# Shaping a minibinder against a bacterial peroxiredoxin

The target was a bacterial thioredoxin-dependent peroxiredoxin.

Target sequence: MLKEGDIMPEFSLVGDDGNKYTNEDMKGKKTVIYFYPRSNTPGCTKEAQSFQRVYELLLENGINVFGISPDKSATQLKFKEKYELPFTLLSDVDKSIADKFGAYGEKKLYGKVSMGIIRSTFVFDENGVVIKVYPKVKTAEHGEEIAKFFGLMD

Starting binder: GLEEELKRIIERFVRKIKEIFKKEGYNEEKINEVMKELMKEIVKLLKGKGEEAVKLFVKLLFDAVEKNFNKEQVDLLKDMLFDYIAYAFGV

A model of the two together, with the target as the first chain:
């Protein structure tokens, strides 16, 4: 998994709006990138809504948010529209970008082992350098956790 | 007993998901509705029965999914089911 001081991996992903987004497009602002397994599931929905609650505060302070999952662009758009999410969702259909971040790996749940997206969050400075990693995420208040990390909320 | 009741619920779930794939292909909204129904029944059934009952459910569920669906379908269903189970029992 990426660690503090690492450089944002190179990527080019299609967003929910049909545009391409690259690691270079994110320079100039602090960036929060979070990985979620699949849109519309309860954990993924709670996590997205937590970011929704704080997004305006983050954006006003020079911090953008992107969500990444294996969902196709059309599915990401439906998810965004259903919950009125104000940030961009990117499609990593083959999970290769999650793998570059170290957000793809072995998951264990009640004795079952499977490979999949590891729910995780990576925070980057304006130069694309990692300044914080959340290798495990509790979904319900994660957006608030991020805002607190930036000193924008108590 | 408990195992037989779990198998009956899981068989109904598998049947409903197969019908969605056959008639509509991937329809994330309908698949999620069926998963919510599954989890509602399972949470009610397993209330107060402890971690070993949840382990039995997870084993039977994933065995049934792997047996009844192709590789791409299994990948999708596993991703979704992990989140539902973690949300219901892991948080």
């Amino acid at each position: 998994m990426l660690k503090e001081g690492d450089i944002m991996p190179e990527f080019s992903l299609v967003g929910d709006d049909g545009n391409k987004y690259t690691n270079e497009d994110m320079k100039g602002k602090k960036t929060v990138i979070y990985f979620y397994p699949r849109s519309n599931t309860p954990g993924c929905t709670k996590e997205a809504q937590s970011f929704q609650r704080v997004y305006e505060l983050l954006l006003e302070n020079g911090i953008n948010v992107f969500g990444i999952s294996p969902d196709k662009s059309a599915t990401q758009l439906k998810f965004k529209e259903k919950y009125e999410l104000p940030f961009t969702l990117l499609s990593d259909v083959d999970k290769s970008i999650a793998d570059k971040f170290g957000a793809y790996g072995e998951k264990k749940l009640y004795g079952k082992v499977s490979m999949g997206i590891i729910r995780s969050t990576f925070v980057f400075d304006e130069n694309g350098v990692v300044i914080k990693v959340y290798p495990k995420v509790k979904t319900a208040e994660h957006g608030e956790e991020i805002a607190k990390f930036f000193g924008l909320m108590d | 007993g408990l195992e037989e009741e779990l198998k009956r619920i899981i068989e109904r779930f598998v049947r409903k998901i197969k019908e969605i794939f056959k008639k509509e292909g991937y329809n994330e909204e309908k698949i999620n509705e069926v998963m919510k129904e599954l989890m509602k029944e399972i949470v009610k059934l397993l209330k107060g029965k402890g971690e070993e009952a949840v382990k039995l459910f997870v084993k039977l569920l994933f065995d049934a999914v792997e047996k009844n669906f192709n590789k791409e379908q299994v990948d999708l269903l596993k991703d979704m089911l992990f989140d539902y189970i973690a949300y219901a029992f892991g948080v």

Nothing here was measured: every structure and every effect on binding is a computed prediction.

## The target's loops around N40 and Y110

With R12K/N32Q, the binder was predicted to hold the target less firmly than the starting design, our first baseline. Position 12 had no steady contact either way. In the binder's second helix, Q32 still lay against the target's N40 and added a hydrogen bond to the S39 backbone. Elsewhere, the binder's E66 and D75 lost salt bridges, which may have outweighed that gain.

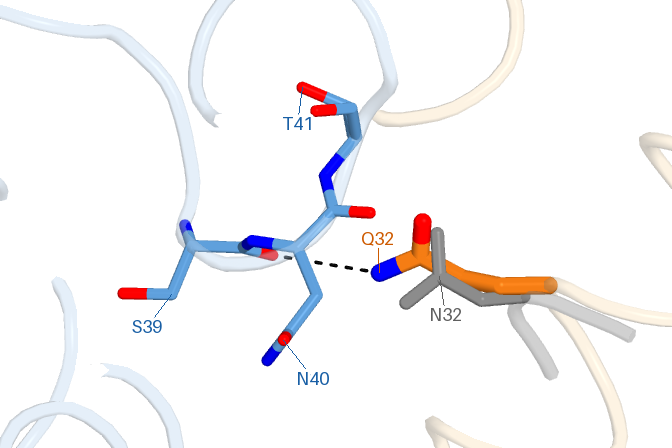
N32Q beside the target's S39, N40 and T41, with the old side chain gray, the new one orange and target residues blue. Throughout, dashed lines are the polar contacts of just the one model drawn; some don't hold up in repeat predictions, and the text doesn't count them.

The L76Y/G90I variant seemed no different as a binder in the model. Y76 rested on the target's R38, as leucine had. Near the binder's tail, I90 reached the target's L109 and Y110, where glycine had only grazed Y110. But the binder's A86 left L109, so the packing may simply have been redistributed.

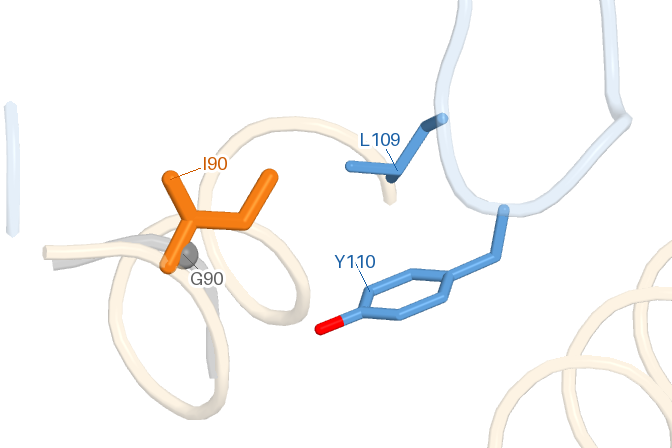
G90I with the target's L109 and Y110.

N32Q/D75E/M80L yielded a predicted grip looser than the baseline's. Q32 gained hydrogen bonds to the target's backbone at S39 and T41. In the binder's fourth helix, however, E75 kept the salt bridge to the target's K95 but lost R38, while L80 kept R38 and lost T41. Even substitutions that preserve charge or greasiness can change what a side chain reaches.

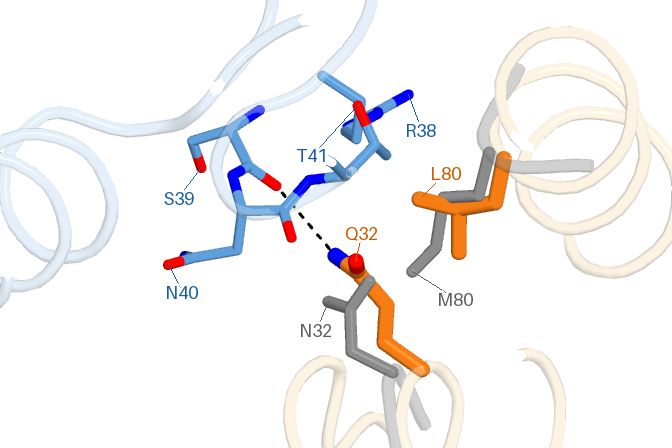
N32Q and M80L alongside the target's R38, S39, N40 and T41.

Y26F/N32L came next, and modelled binding dropped. F26 lost the tyrosine's faint contact with the target's D71 and T75. L32 still touched the target's N40, but leucine offers no side-chain hydrogen bonds to that polar loop. The binder's D75 also lost its salt bridges, another possible cause.

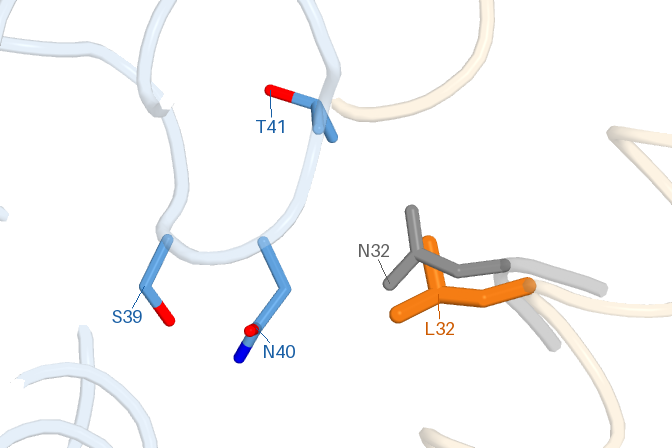
N32L next to the target's S39, N40 and T41.

## Along the binder's fourth helix

With D75F/F89L, the binder was expected to hold on less firmly. F75 traded salt bridges with the target's R38 and K95 for packing on M115. L89 lost both the phenylalanine's packing against the target's Y110 and its backbone hydrogen bond there. With both sites disturbed together, neither could take the blame alone.

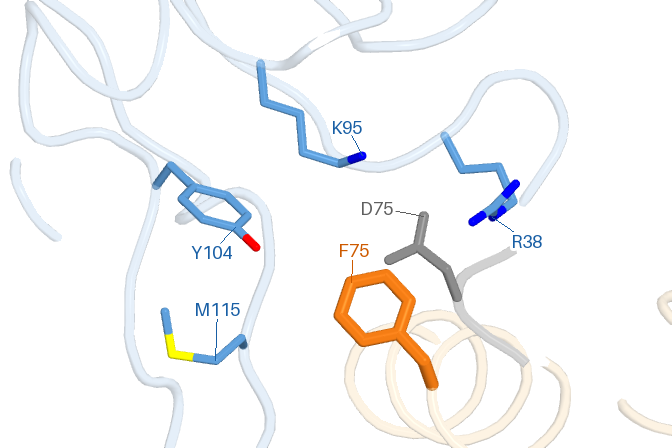
D75F among the target's R38, K95, Y104 and M115.

Modelled in the complex, N32D/Y87H looked like a far weaker binder. H87 preserved the tyrosine's contacts with the target's P42 and K46, whereas D32 only brushed N40 and T41. The binder's E66 and D75 lost salt bridges too. A charge at position 32 may have unsettled the fit, though the local changes were modest for so large a drop.

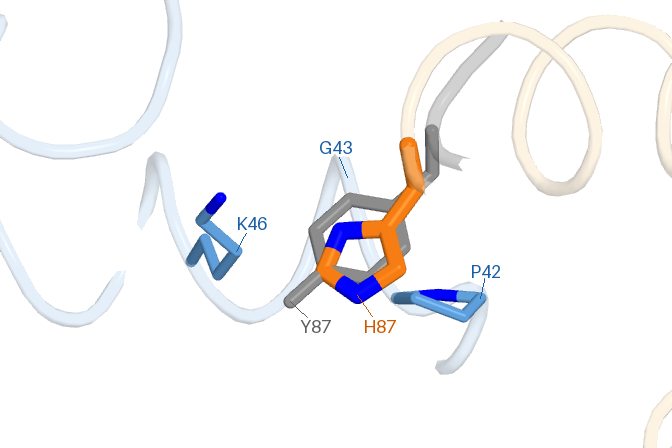
Y87H with the target's P42, G43 and K46.

D79S/A86R gave a weaker computed grip than the baseline. The binder's D79 had paired with the target's R38 and K95, which a small, neutral serine could not do. R86 swapped packing on the target's L109 for a hydrogen bond to the K108 backbone. That new bond apparently did not cover the losses.

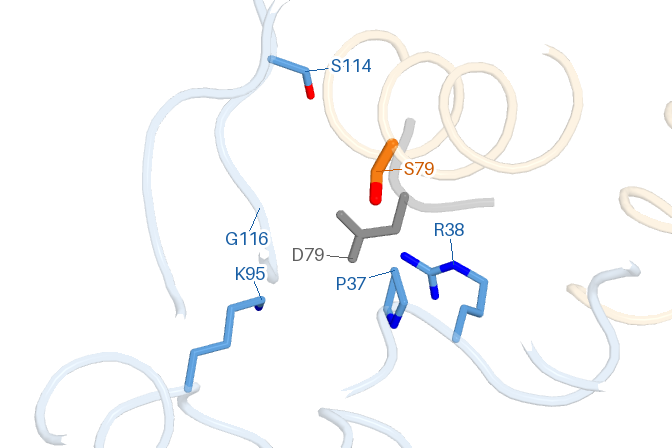
D79S near the target's P37, R38, K95, S114 and G116.

## From the target's D71 to P42 and K112

For E28K/E66D/Y84F, predicted binding fell sharply. K28 left the target's T75 and formed a salt bridge with D71, but sat near the positive R38. The shorter D66 lost the target's K112, while F84 kept the tyrosine's packing on T41 and P42. The binder's N32 and D75 also lost their partners, suggesting a disturbance beyond the mutated sites.

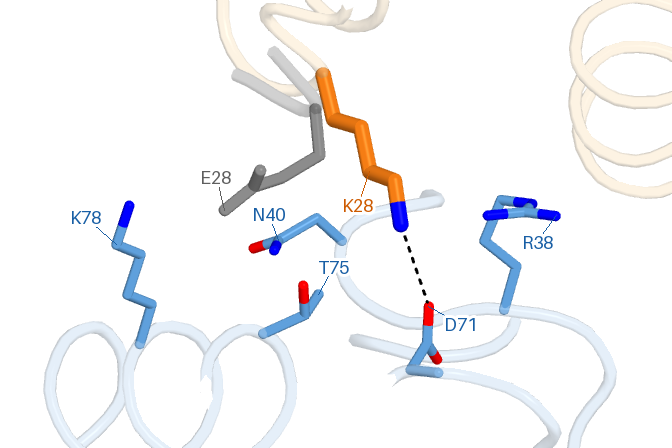
E28K amid the target's R38, N40, D71, T75 and K78.

With V54I/Y87H, the modelled binder held the target about as firmly as the baseline. I54, in the third helix, leaned on the target's Y110 as valine had, and H87 again kept P42 and K46. Histidine thus seemed acceptable here, pointing to N32D as the likelier problem in the earlier pairing.

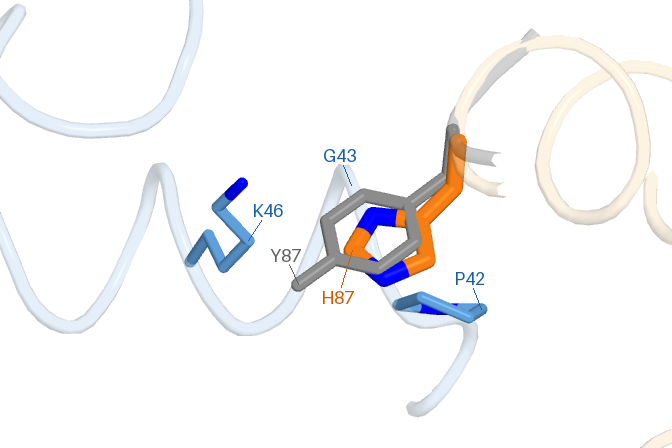
Y87H against the target's P42, G43 and K46.

The E66D/F82L variant also appeared unchanged in predicted strength. D66 again lost the salt bridge to the target's K112. F82 had spread across the target's K107, L109, K112 and S114, while the smaller leucine retained only L109. The contacts did not explain why these losses cost so little.

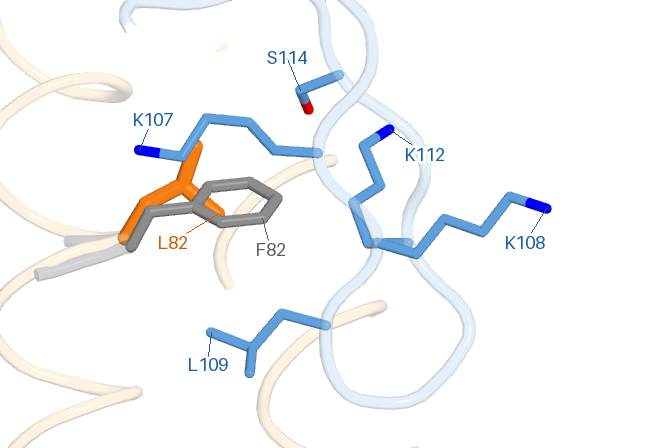
F82L facing the target's K107, K108, L109, K112 and S114.

Y84W/Y87H produced a firmer predicted grip and became the new baseline. Both rings sat on the target's P42, with W84 giving up T41 and H87 giving up K46. The binder's E29 also gained a salt bridge to the target's K82. Tryptophan's broad face suits packing against proline, and Y87H had been neutral alongside V54I. That made W84 a plausible contributor, although it was never tested alone.

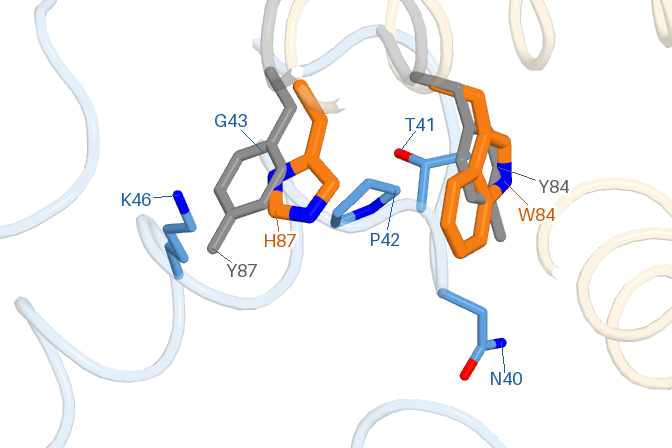
Y84W and Y87H beside the target's N40, T41, P42, G43 and K46.

## The binder's second helix and the Y110 patch

Adding E29D/E66A/I85Q to this baseline lowered modelled binding. D29 kept the salt bridge to the target's K82, while A66 lost K112. Q85 stayed on the target's L109 but left Y110, and the binder's F89 lost its backbone hydrogen bond to Y110. Since losing the K112 bridge had been tolerated before, a polar glutamine in this hydrophobic patch was the stronger suspect.

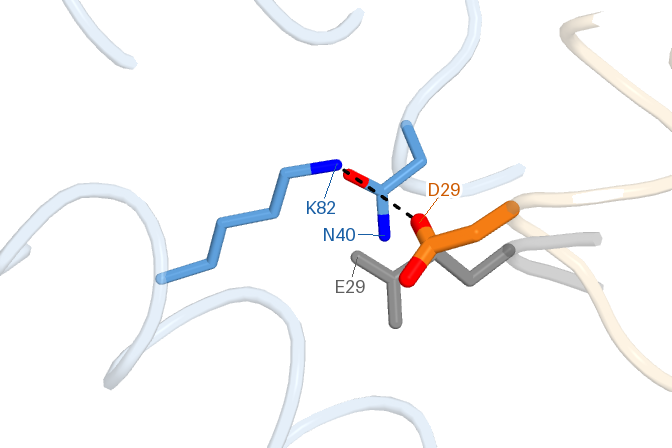
E29D with the target's N40 and K82.

With N27D/E28R/K78T, the binder was predicted to hold the target more firmly, and all three mutations were carried forward. Position 27 had no steady contact before or after, and T78 lost the lysine's hydrogen bond to the target's S114.

The binder's E28 had hydrogen-bonded to the target's T75 but sat near the like-charged D71. R28 turned that pairing into a salt bridge, hydrogen-bonded to S39 and packed on N40 and T75, despite the nearby R38. Lysine had also reached D71, in a candidate that fared badly, so charge alone seemed insufficient. Arginine's extra contacts may have mattered, but the accompanying mutations and baseline differed too.

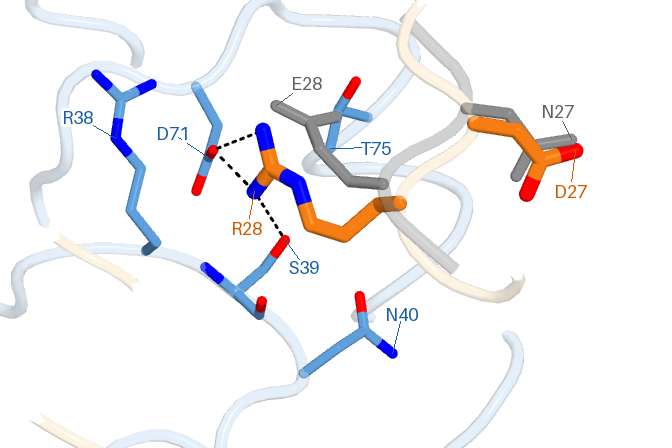
E28R and N27D near the target's R38, S39, N40, D71 and T75.

In the model, Y26E/N32Q/V54I seemed to bind much like the updated baseline and was not kept. Position 26 stayed out of steady contact, and I54 remained on the target's Y110. Q32 exchanged a hydrogen bond to the target's N40 backbone for added packing on T41. Glutamine's earlier setbacks may therefore have depended on the surrounding sequence.

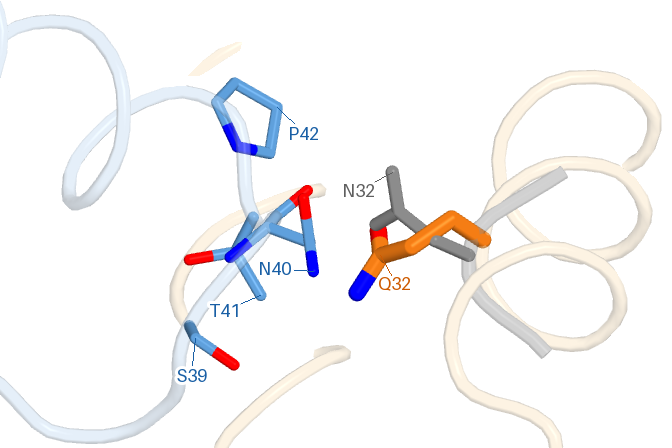
N32Q along the target's S39, N40, T41 and P42.

E29R/F62I/I85M yielded a far looser predicted grip. R29 lost the salt bridge to the target's K82, as expected when an acid becomes a base. I62 still touched the target's K112, though the binder's E66 no longer paired with it. M85, like glutamine before it, kept the target's L109 but lost Y110. Isoleucine's branched shape may matter here as well as its hydrophobicity.

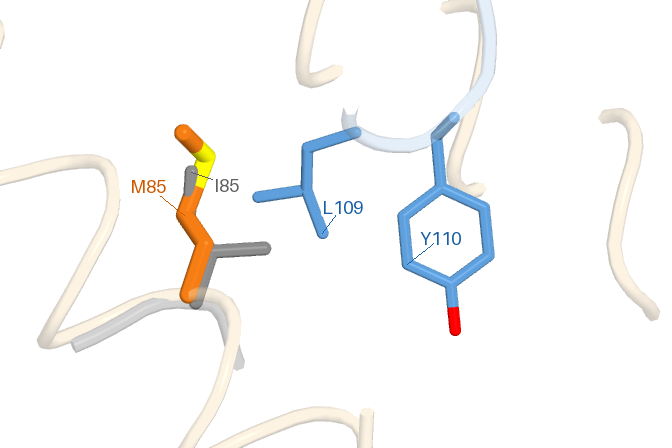
I85M with the target's L109 and Y110.

## The complete interface

The best design combined Y84W/Y87H with N27D/E28R/K78T. It was predicted to bind far better than the start, with a confidently modelled interface.

Final binder: GLEEELKRIIERFVRKIKEIFKKEGYDREKINEVMKELMKEIVKLLKGKGEEAVKLFVKLLFDAVEKNFNKEQVDLLTDMLFDWIAHAFGV

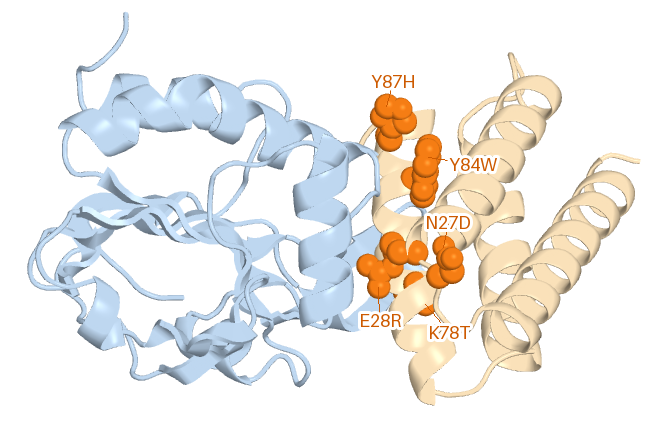
The whole final complex, with the target pale blue, the binder pale orange and side chains that differ from the start shown as orange spheres.

The predictions favored a fourth helix with acids facing the target's positive charges. Binder residues D75 and D79 paired with R38 and K95, flanked by L76 and M80 on R38. D83, never varied, bridged to the target's R119 and hydrogen-bonded to T41 and the G43 and C44 backbone. Further along, rings at binder positions 84 and 87 covered the target's P42, with tryptophan and histidine the favored pair.

Around the target's L109 and Y110, the models favored hydrophobic packing from the binder's I85 and F89, supported by V54 and V58. Binder positions 66 and 82 appeared more forgiving. In the second helix, the favored arrangement was arginine at 28 for the target's D71, an acid at 29 for K82, and a neutral amide at 32 beside N40.

The predictions argued against removing the acids at binder positions 29, 75 and 79, putting aspartate or leucine at 32, or replacing I85 or F89 with side chains that lose the target's Y110. Because every candidate carried several mutations, these preferences remain inferences from combinations.